# Reading an antibody interface on a small ligand-binding domain, one trial at a time

## The starting design and how it sits

The target is a transcription regulator AsnC/Lrp ligand binding domain-containing protein from Chloroflexota. The binder is an antibody Fv, made of a heavy-chain domain (VH) and a light-chain domain (VL). Every structure here is modelled, and every effect on binding comes from a computed judgment of the interface, not from an experiment. Residues are numbered sequentially along each chain.

Target sequence: MKAHVLVKTQKMETANVVEVMRRVKGVVVADLTFGSYDAIAIVEAEDLNAPGRAIIREIRTLSGILDTITCLAVGATTPAGSR
Starting design: VH: EVKLVESGGGLVQPGGSLRLSCATSGFTFSYYFMAWVRQPPGKALEWLAFIKNLNYKETTDYSASVKGRFTISRDNSQSILYLQMNTLRAEDSATYYCARSVGPFGTMDYWGQGTLVTVSA VL: QVLMTQTPLSLPVSLGDQASISCRSSQSLRFSEYINDLEWYLQKPGQSPKLLIYKASYRDSGVPDRFSGSGSGTDFTLKISRVEAEDLGVYYCFQTLHPPYTFGGGTKLEIK

Here is the predicted structure of the unmutated complex.
């Protein structure tokens, strides 16, 4: 189960927030972004109910984060021939 | 259920080569960093290598003891991790474990059962 | 390379005792004021290692709360409040801040 967490950070904190997110267990990717949001985290969990929500809550509580939006990946699969 | 199974261990002469495999299931392999860790009989664990996930371009890091001799690689389509071991030495004799690493900085939360490599004349 | 020194090398206990295991690093493992890149693993006899603690003090899922990690910088401690038979084995600390990443030498927890 995969979720994308879009993150707004305080000015000058984005690089540190990215490195801290990379140290959250269940965050498989964290990077800077360009646009309306400053960073993204990709969260992998066996279940997006209790374990997944705990990971996303940990991200939300990190110092330097102003706001988050969570987008769930639901049921979309790549066709076998497109690899 | 997350599962990791190493294979390819055995007896090899000094200077020889061996390729270890780690077959994985129960998770989306391409999302995870993967690791090799070894343990000589009766001795401490030694980290050998990480390979990053697909998003981080599968770049690699090695311990000084194996850099230039060992190559970590992965096949995301088959969900298999590899360790190519060249120029083997007696001190490379150990049980070799593969592990799944969650995120860029450690947390090896699932480990295989290990495969034994013996380097002996 | 960061040297990781564990003490004691062997820790004999009676069941129900408190146990305390030390890990000292040759360089600071502090990534930031509140984050230290230090993990603890348990290897039970004949088994593969198992993650117990990450970021010095966070228990992995399913790890009993009698395990607690603490410390910062260069000095870290794993405590077991009441040792059970399933806790016996070798404990390793592991640092992930400074490549190449390194394990401690291990501490064997065993029955008196």
């Amino acid at each position: 189960m995969k979720a994308h967490v879009l993150v707004k950070t305080q000015k000058m904190e984005t690089a540190n927030v990215v490195e801290v997110m990379r140290r959250v267990k269940g965050v498989v990717v964290a990077d800077l972004t360009f646009g309306s949001y400053d960073a993204i985290a990709i969260v992998e969990a066996e279940d997006l109910n209790a374990p997944g929500r705990a990971i996303i809550r940990e991200i939300r509580t990190l110092s330097g984060i102003l706001d988050t939006i969570t987008c769930l990946a639901v049921g979309a699969t790549t066709p076998a021939g497109s690899r | 259920e997350v599962k990791l199974v190493e294979s390819g261990g055995g007896l090899v002469q000094p200077g020889g080569s061996l390729r270890l495999s780690c077959a994985t299931s129960g998770f989306t392999f391409s999302y995870y960093f993967m690791a090799w860790v070894r343990q000589p009989p009766g001795k401490a664990l030694e980290w050998l290598a990480f390979i990053k996930n697909l998003n981080y371009k599968e770049t690699t890091d090695y311990s000084a003891s194996v850099k230039g001799r060992f190559t970590i690689s992965r096949d995301n389509s088959q969900s298999i991790l590899y360790l190519q071991m060249n120029t083997l030495r007696a001190e490379d004799s150990a049980t070799y474990y593969c592990a799944r690493s969650v995120g860029p900085f450690g947390t090896m939360d699932y480990w295989g059962q290990g495969t034994l490599v013996t380097v002996s004349a | 390379q960061v040297l990781m020194t564990q003490t004691p090398l062997s820790l004999p206990v009676s069941l129900g005792d408190q146990a305390s295991i030390s890990c000292r690093s040759s360089q600071s493992l502090r990534f930031s004021e509140y984050i230290n890149d230090l993990e603890w693993y348990l290897q039970k006899p004949g088994q593969s290692p198992k993650l117990l603690i990450y970021k010095a003090s966070y228990r992995d899922s399913g790890v009993p709360d009698r395990f607690s990690g603490s410390g910062s910088g260069t000095d870290f401690t794993l405590k077991i409040s009441r040792v059970e038979a399933e806790d016996l084995g070798v404990y390793y600390c592991f640092q992930t801040l400074h490549p190449p990443y390194t394990f401690g030498g291990g501490t064997k927890l065993e029955i008196k």

VH covers the target's strand residues Val28 to Ala30. Tyr31 and Tyr32 in CDR-H1 reach toward target Lys2, Val28 and Glu44. In CDR-H2, Asn53 hydrogen-bonds to the backbone of Val28, while Tyr56 meets Arg22, Val29 and the backbone of Ala30. CDR-H3 lies over Arg22, Arg23, Lys25 and Gly26. VL takes the neighboring side: Asp37 forms a salt bridge with target Arg23, Asp60 with Lys25, and Lys55 with Glu58, while Ile35 rests on Val20. The site is thus a greasy strip beside several positive charges.

Each trial below changes two residues of the working design, the best one so far. Try to answer before reading the solution.

## CDR-H2, CDR-H3 and the VL rim

Problem (trial 1): In VH, take Tyr56 to Trp in CDR-H2 and Thr107 to Gly in CDR-H3. Would this pair help or hurt the predicted interaction with the target?

Solution: Hurt, and by a large margin, so the starting design remains the working design. Tyr56 had hydrogen bonds to target Arg22 and the backbone of Ala30, plus packing on Arg22 and Val29; Thr107 touched Lys25. The variant's modelled pose is too uncertain to read new contacts from. Tryptophan is bulkier and lacks tyrosine's hydroxyl, which may matter here, but the two changes can't be separated.

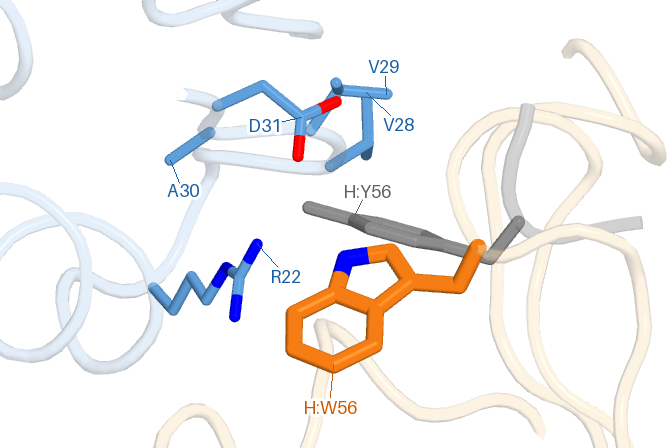
VH Tyr56 to Trp laid onto the earlier design's pose, with the old side chain gray, the new one orange, and target Arg22, Val28, Val29, Ala30 and Asp31 blue. Each close-up shows one of several predicted models, with close polar atoms joined by dashes; the discussion ignores those that don't recur across predictions.

Problem (trial 2): In VL, take Tyr58 to Phe in CDR-L2 and Leu97 to Ser in CDR-L3. Is the pair a predicted upgrade?

Solution: No, a steep predicted downgrade, and neither substitution is kept. Tyr58 only grazed target Glu58, and Leu97 only grazed Arg23. With no dependable pose for the variant, its contacts are unknown, and such slender old ones don't explain so large a drop.

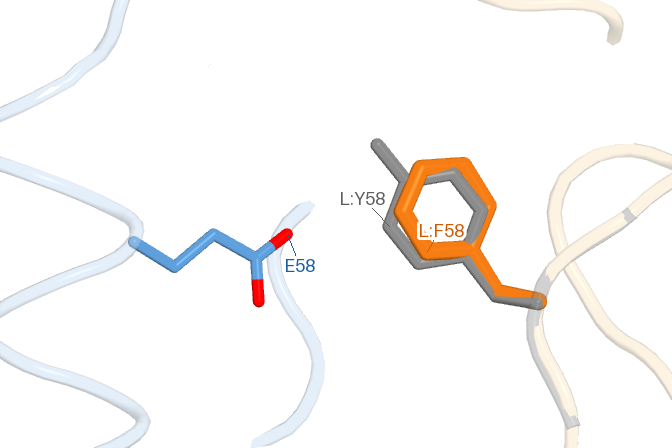
VL Tyr58 to Phe laid onto the earlier design's pose, near target Glu58.

## CDR-H1 and its neighbors

Problem (trial 3): In VH, take Tyr31 to Asn in CDR-H1 and Asn55 to Tyr in CDR-H2. Relative to the working design, would the pair be expected to raise or lower binding to the target?

Solution: Raise it, most likely, so both substitutions are carried forward. Tyr31 had a hydrogen bond to target Lys2 and packed on Lys2, Val28 and Glu44; Asn31 keeps just a hydrogen bond to Glu44. Asn55 had touched only Val29, whereas Tyr55 packs on Val29, Asp31 and Ile42 and hydrogen-bonds to Asp31. Nearby, VH Tyr56 gives up its packing on Arg22. The larger aromatic side chain at 55 plausibly outweighs the losses at 31, though the pair was only tried together.

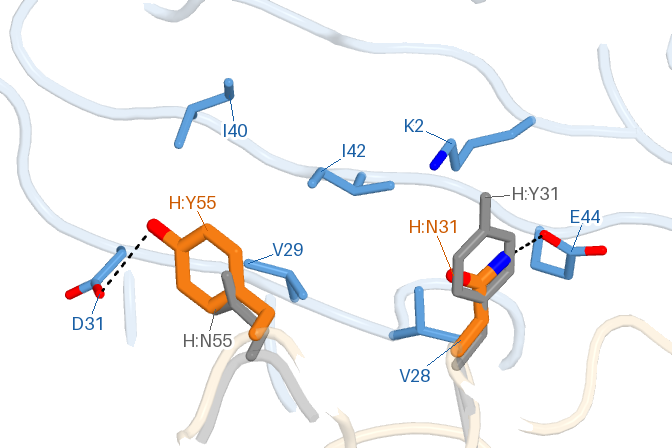
VH Tyr31 to Asn and Asn55 to Tyr, with target Lys2, Val28, Val29, Asp31, Ile40, Ile42 and Glu44.

Problem (trial 4): In VH, take Asn31 to Asp in CDR-H1 and Val102 to Ala in CDR-H3. How would the pair change the predicted interaction with the target?

Solution: It would strengthen it, and the working design now carries both. Asp31 trades the hydrogen bond to target Glu44 for a salt bridge with Lys2, while still packing on Glu44 despite the like charge. Val102 packed on Lys25 and Gly26; Ala102 stays on Lys25 and forms a backbone-to-backbone hydrogen bond with Gly26. VL Leu51 also comes to rest on Lys25. The new pairing of opposite charges at Lys2 is a likely contributor, but the trial doesn't isolate it.

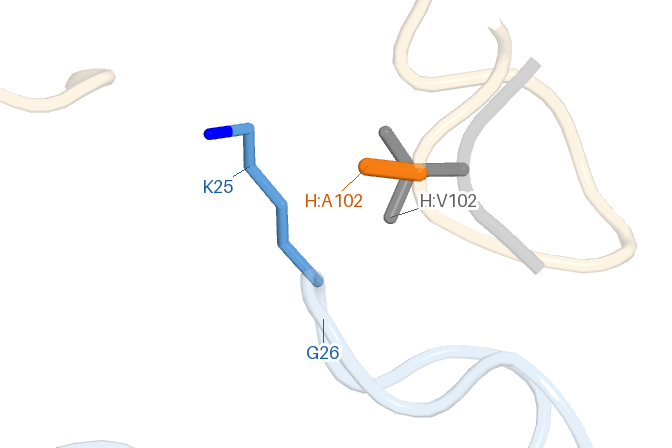
VH Val102 to Ala beside target Lys25 and Gly26.

## CDR-H3 and CDR-L1 around the arginines

Problem (trial 5): Take VH Phe105 to Arg in CDR-H3 and VL Asp37 to Trp in CDR-L1. For binding to the target, is this variant a predicted upgrade or a downgrade?

Solution: A downgrade, and a severe one; the working design is unchanged. Phe105 packed on target Arg22 and Arg23, and Asp37 held a salt bridge with Arg23. No trustworthy pose shows what replaces them. Swapping an acid for a neutral residue while adding a positive charge beside two arginines plausibly creates a charge problem.

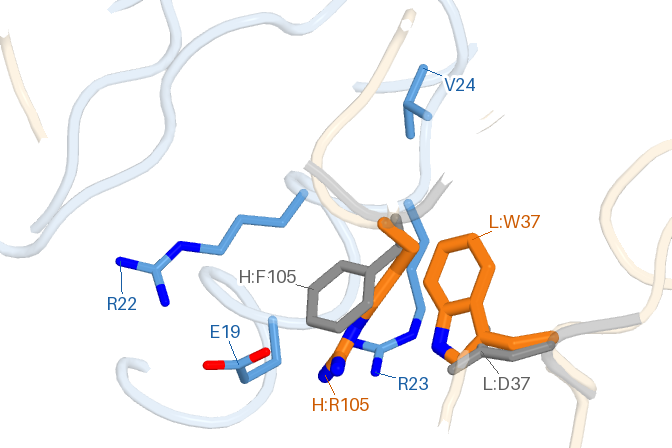
VH Phe105 to Arg and VL Asp37 to Trp laid onto the earlier design's pose, with target Glu19, Arg22, Arg23 and Val24.

Problem (trial 6): Take VH Pro104 to Leu in CDR-H3, again with VL Asp37 to Trp. Is the variant expected to keep, gain or lose binding to the target?

Solution: Likely to lose binding, so neither substitution is adopted. Leu104 keeps proline's packing on target Arg22 and adds Val28. Trp37 still packs on Arg23 and adds Val20, but the salt bridge is gone. In VH, Thr28 and Tyr32 gain hydrogen bonds to Glu44, while Tyr56 leaves Val29 and Phe105 leaves Arg22. The lost charge pairing is one plausible reason for the decline.

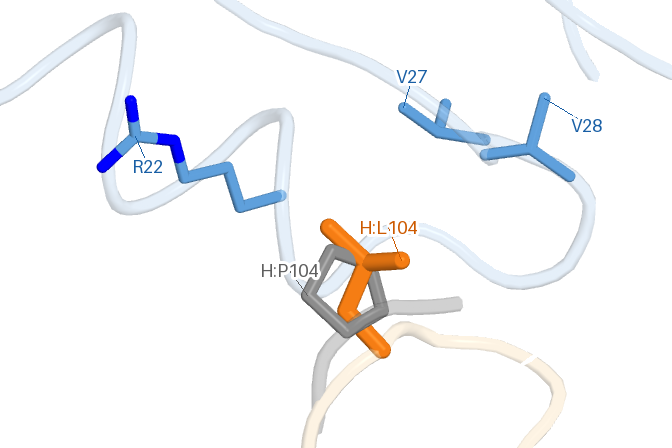
VH Pro104 to Leu, with target Arg22, Val27 and Val28.

Problem (trial 7): Take VH Gly103 to Asn in CDR-H3, with VL Asp37 to Trp once more. Would the pair help or hurt the predicted interaction?

Solution: Hurt, badly, and the working design stands. Gly103 had merely brushed target Val27; Asn103 packs on Arg23. Trp37 covers Val20 and Arg23 without the salt bridge. VL Thr96 gains hydrogen bonds to Arg23, yet VL Leu51 leaves Lys25 and VH Asp31 stops packing on Glu44. Losing the acid at 37 may contribute, but the contacts don't account for the size of the fall.

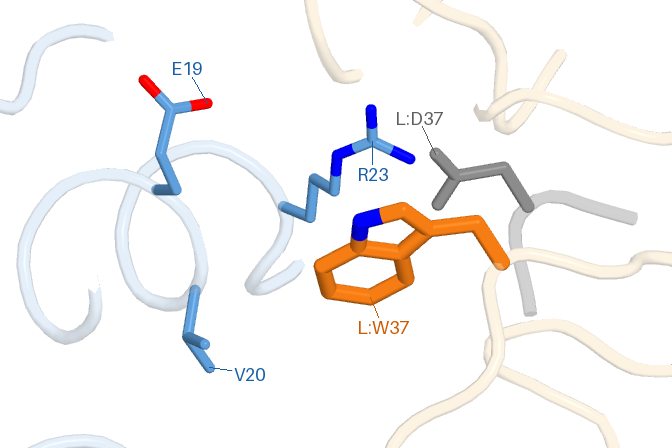
VL Asp37 to Trp, with target Glu19, Val20 and Arg23.

Problem (trial 8): In VH CDR-H3, take Gly103 to Asn and Pro104 to Leu together. Is this a predicted upgrade?

Solution: Yes, an upgrade, and both substitutions enter the working design. Asn103 packs on target Arg23 and its side chain hydrogen-bonds to that residue's backbone. Leu104 packs on Arg22, Val28 and Val29, where proline reached only Arg22, and adds a backbone-to-backbone hydrogen bond with Arg22. VH Tyr56 now also packs on and hydrogen-bonds to Asp31. The cost falls at Lys25, which loses its salt bridge with VH Asp109 and its contacts with VH Thr107 and VL Leu51. Leucine's greasy side chain plausibly suits the two valines, though credit belongs to the pair.

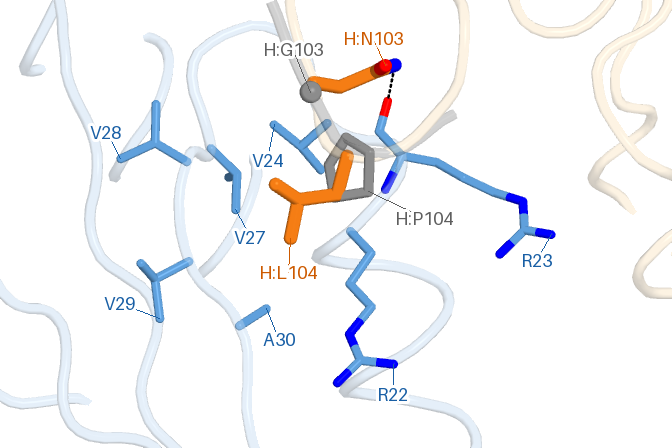
VH Gly103 to Asn and Pro104 to Leu, with target Arg22, Arg23, Val24, Val27, Val28, Val29 and Ala30.

## CDR-H2, the VH core and the CDR-L1 loop

Problem (trial 9): Take VH Tyr56 to Asp in CDR-H2 and VL Asp37 to Leu in CDR-L1. Relative to the working design, would the pair be expected to raise or lower binding?

Solution: Lower it, most likely, and by a lot; nothing is carried forward. Tyr56 packed on target Val29 and Asp31 and hydrogen-bonded to Asp31 and the backbone of Ala30, while Asp37 held Arg23. The variant's pose is too unsure to show replacements. Aspartate has no aromatic ring to cover Val29, a plausible part of the loss.

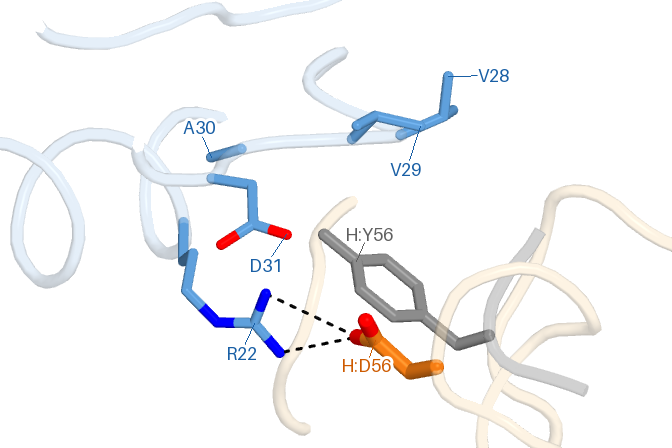
VH Tyr56 to Asp, with target Arg22, Val28, Val29, Ala30 and Asp31.

Problem (trial 10): Take VH Phe33 to Gly in CDR-H1 and VL Asp37 to Trp. How would the pair change the predicted interaction?

Solution: It would weaken it greatly, so the working design is retained. Position 33 has no lasting contact with the target before or after. Trp37 packs on target Val20 and Arg23 but forfeits the salt bridge, and VL Phe31 moves from Arg23 to Val20. These contacts alone don't explain so large a drop; removing a big side chain at 33 may disturb the binder itself.

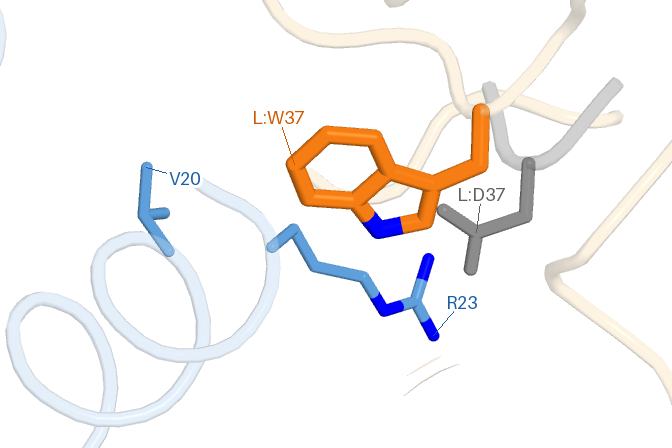
VL Asp37 to Trp beside target Val20 and Arg23.

Problem (trial 11): In VL, take Asp37 to Trp in CDR-L1 and Tyr58 to Glu in CDR-L2. For binding to the target, is the variant a predicted upgrade or a downgrade?

Solution: A downgrade, and both are set aside. Trp37 packs on target Arg23 without the salt bridge. Glu58 of VL loses tyrosine's faint touch on the target's own Glu58, and VH Asp109 leaves Lys25. VH Leu104 does gain Val27. Less negative charge facing Arg23 is a plausible factor, not a proven one.

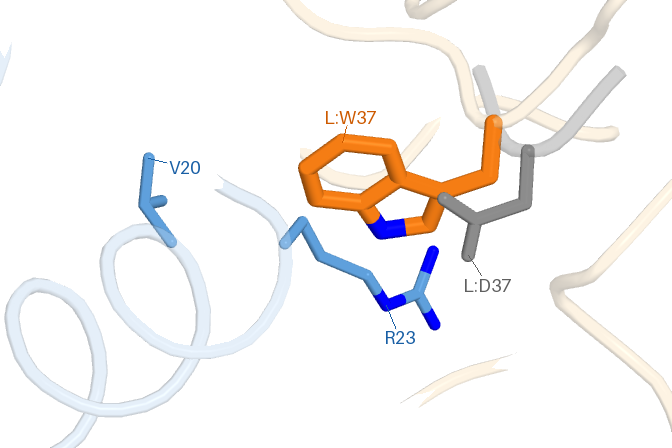
VL Asp37 to Trp, with target Val20 and Arg23.

Problem (trial 12): Take VH Phe105 to Arg in CDR-H3 and VL Ser32 to Asn in CDR-L1. Is the variant expected to keep, gain or lose binding to the target?

Solution: Likely to keep it, but with no gain the working design stays put. Arg105 still packs on target Arg23 despite the like charge, and drops Arg22. Asn32 finds a hydrogen bond to Asn16, where serine had no steady contact. The new polar contact may offset the crowding of positive charges.

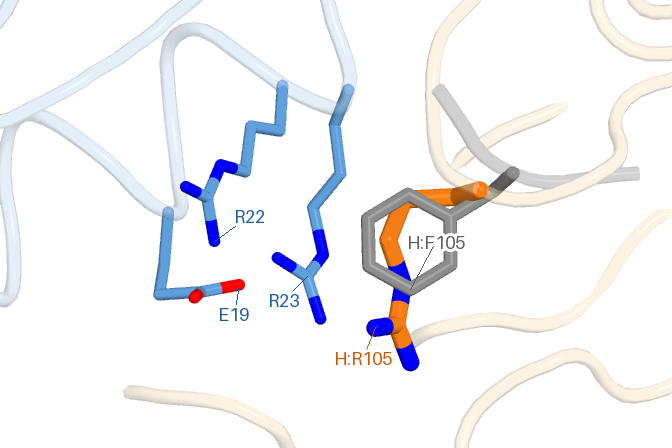
VH Phe105 to Arg, with target Glu19, Arg22 and Arg23.

Problem (trial 13): In VL CDR-L1, take Ile35 to Leu and Asp37 to Trp. Would the pair help or hurt the predicted interaction?

Solution: Neither, really, so the working design continues unchanged. Leu35 rests on target Val20 just as isoleucine did. Trp37 packs on Arg23 but has no salt bridge, while VL Phe31 swaps Arg23 for Asn16 and Val20. Added packing may compensate for the missing charge pair.

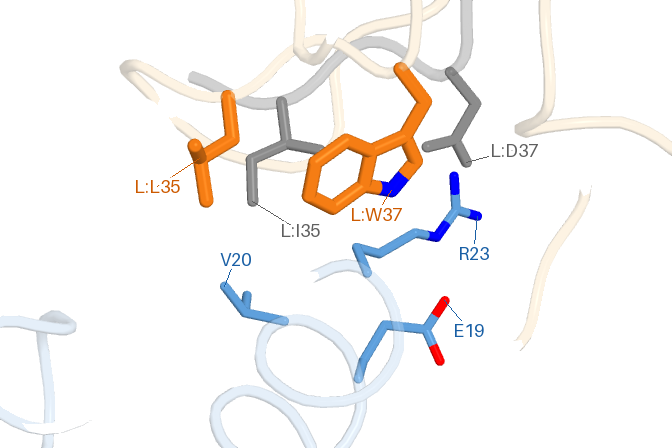
VL Ile35 to Leu and Asp37 to Trp, with target Glu19, Val20 and Arg23.

## Aromatic and greasy contacts across both chains

Problem (trial 14): Take VH Phe105 to Tyr in CDR-H3 and VL Tyr54 to Trp in the framework. Is the pair a predicted upgrade?

Solution: No, more of a sidegrade, and the working design is kept. Tyr105 holds phenylalanine's packing on target Arg22 and Arg23 and adds a hydrogen bond to Glu19. Trp54 keeps Lys25 and adds Val24. Both positions stay aromatic, which fits the small change, though the extra contacts bring no predicted benefit.

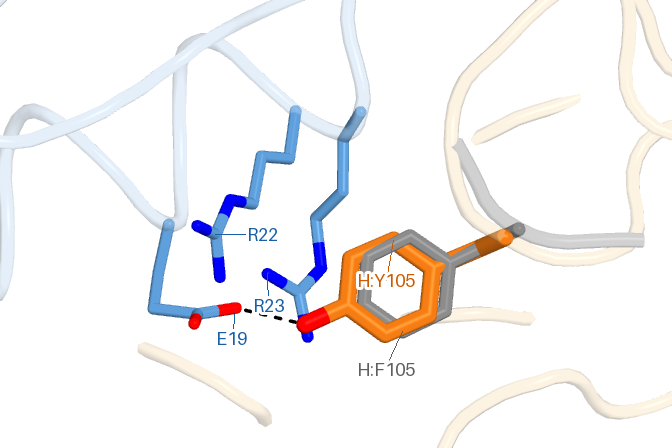
VH Phe105 to Tyr, with target Glu19, Arg22 and Arg23.

Problem (trial 15): Take VH Tyr56 to Val in CDR-H2 and VL Asp60 to Pro in CDR-L2. Would the pair be expected to raise or lower binding to the target?

Solution: Lower it, most likely, and heavily; both are dropped. At stake were Tyr56's contacts with target Val29, Ala30 and Asp31, and Asp60's salt bridge with Lys25. No reliable pose shows what survives. Valine is greasy but has no polar group for hydrogen bonding, and proline carries no charge to pair with lysine.

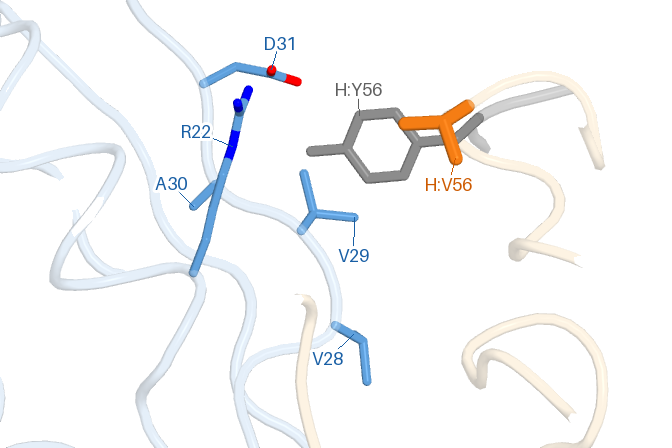
VH Tyr56 to Val laid onto the earlier design's pose, with target Arg22, Val28, Val29, Ala30 and Asp31.

Problem (trial 16): Take VH Thr28 to Val in CDR-H1 and VL Ile35 to Met in CDR-L1. How would the pair change the predicted interaction?

Solution: It likely wouldn't change it, and the working design holds. Val28 of VH skims target Glu44 as threonine did, and Met35 still packs on Val20. VL Phe31 exchanges Glu19 for Val20. One greasy side chain replacing another at 35 plausibly explains the near-standstill.

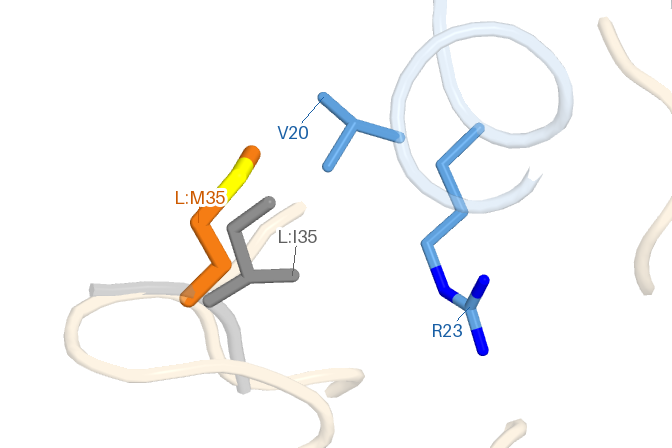
VL Ile35 to Met beside target Val20 and Arg23.

Problem (trial 17): Take VH Tyr56 to Arg in CDR-H2 and VL Asp37 to Trp in CDR-L1. For binding to the target, is the variant a predicted upgrade or a downgrade?

Solution: A downgrade, again a large one, and neither is adopted. Tyr56's packing and hydrogen bonds around target Val29 to Asp31 and Asp37's salt bridge with Arg23 were both put at risk, and the variant's pose is too doubtful to reveal substitutes. Arginine could pair with Asp31 but lacks an aromatic ring, which may be part of the problem.

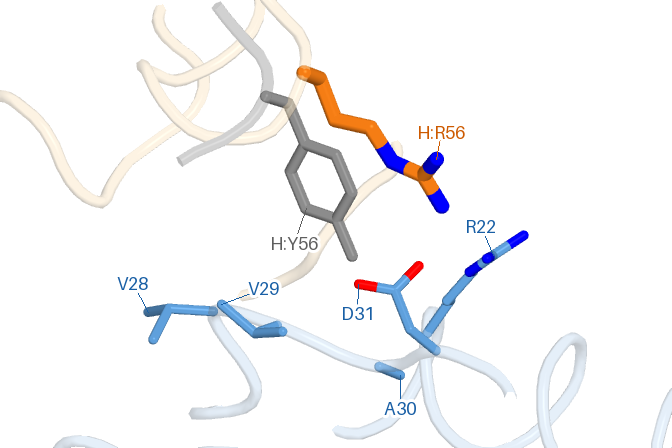
VH Tyr56 to Arg, with target Arg22, Val28, Val29, Ala30 and Asp31.

## The best design and what this target wants

The best design overall is the one reached in trial 8. It differs from the start only in VH: Tyr31 to Asp, Asn55 to Tyr, Val102 to Ala, Gly103 to Asn and Pro104 to Leu. Its predicted binding is far better than the starting design's.

Final design: VH: EVKLVESGGGLVQPGGSLRLSCATSGFTFSDYFMAWVRQPPGKALEWLAFIKNLYYKETTDYSASVKGRFTISRDNSQSILYLQMNTLRAEDSATYYCARSANLFGTMDYWGQGTLVTVSA VL: QVLMTQTPLSLPVSLGDQASISCRSSQSLRFSEYINDLEWYLQKPGQSPKLLIYKASYRDSGVPDRFSGSGSGTDFTLKISRVEAEDLGVYYCFQTLHPPYTFGGGTKLEIK

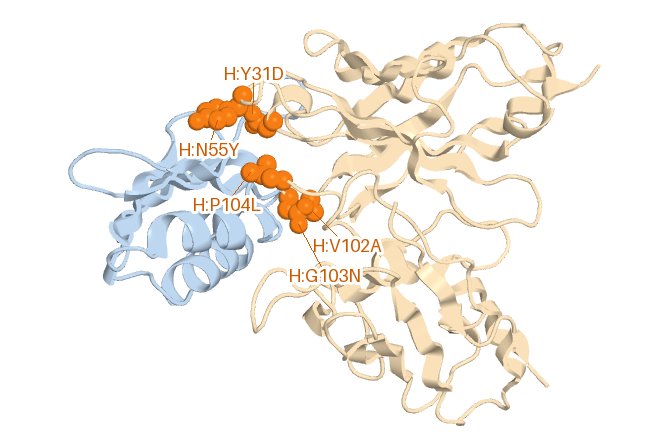
The whole final complex, with the target pale blue, the binder pale orange, and the side chains that differ from the start shown as orange spheres.

The predictions favor a VH that covers the target's Val28 to Asp31 strand with aromatic and greasy side chains that can also hydrogen-bond. Tyr56 looks central: Trp, Asp, Val and Arg there all accompany large predicted losses, though always with a second substitution. Tyr55 and Leu104 appear in improved pairs and add contacts along the same strip, but Leu104 did not rescue the pair with VL Trp37.

Charge deserves equal care. An acid at VH 31 can meet target Lys2, and VL Asp60 can meet Lys25. VL Asp37 pairs with Arg23, and no variant lacking it is predicted to improve. Still, one such variant holds level, so the salt bridge looks useful rather than indispensable.

Other positions seem more forgiving. VL 35 accepts Ile, Leu or Met against target Val20. VH 105 accepts Phe or Tyr over the arginines; Arg there gives one level result and one severe loss, in different company, so it is a risk with no predicted reward.

What the predictions advise against is replacing Tyr56, or giving up acids that face the target's positive charges without something in return. They also caution that contacts aren't everything: VH Phe33 and VL Tyr58 scarcely touch the target, yet pairs that change them are predicted to do worse.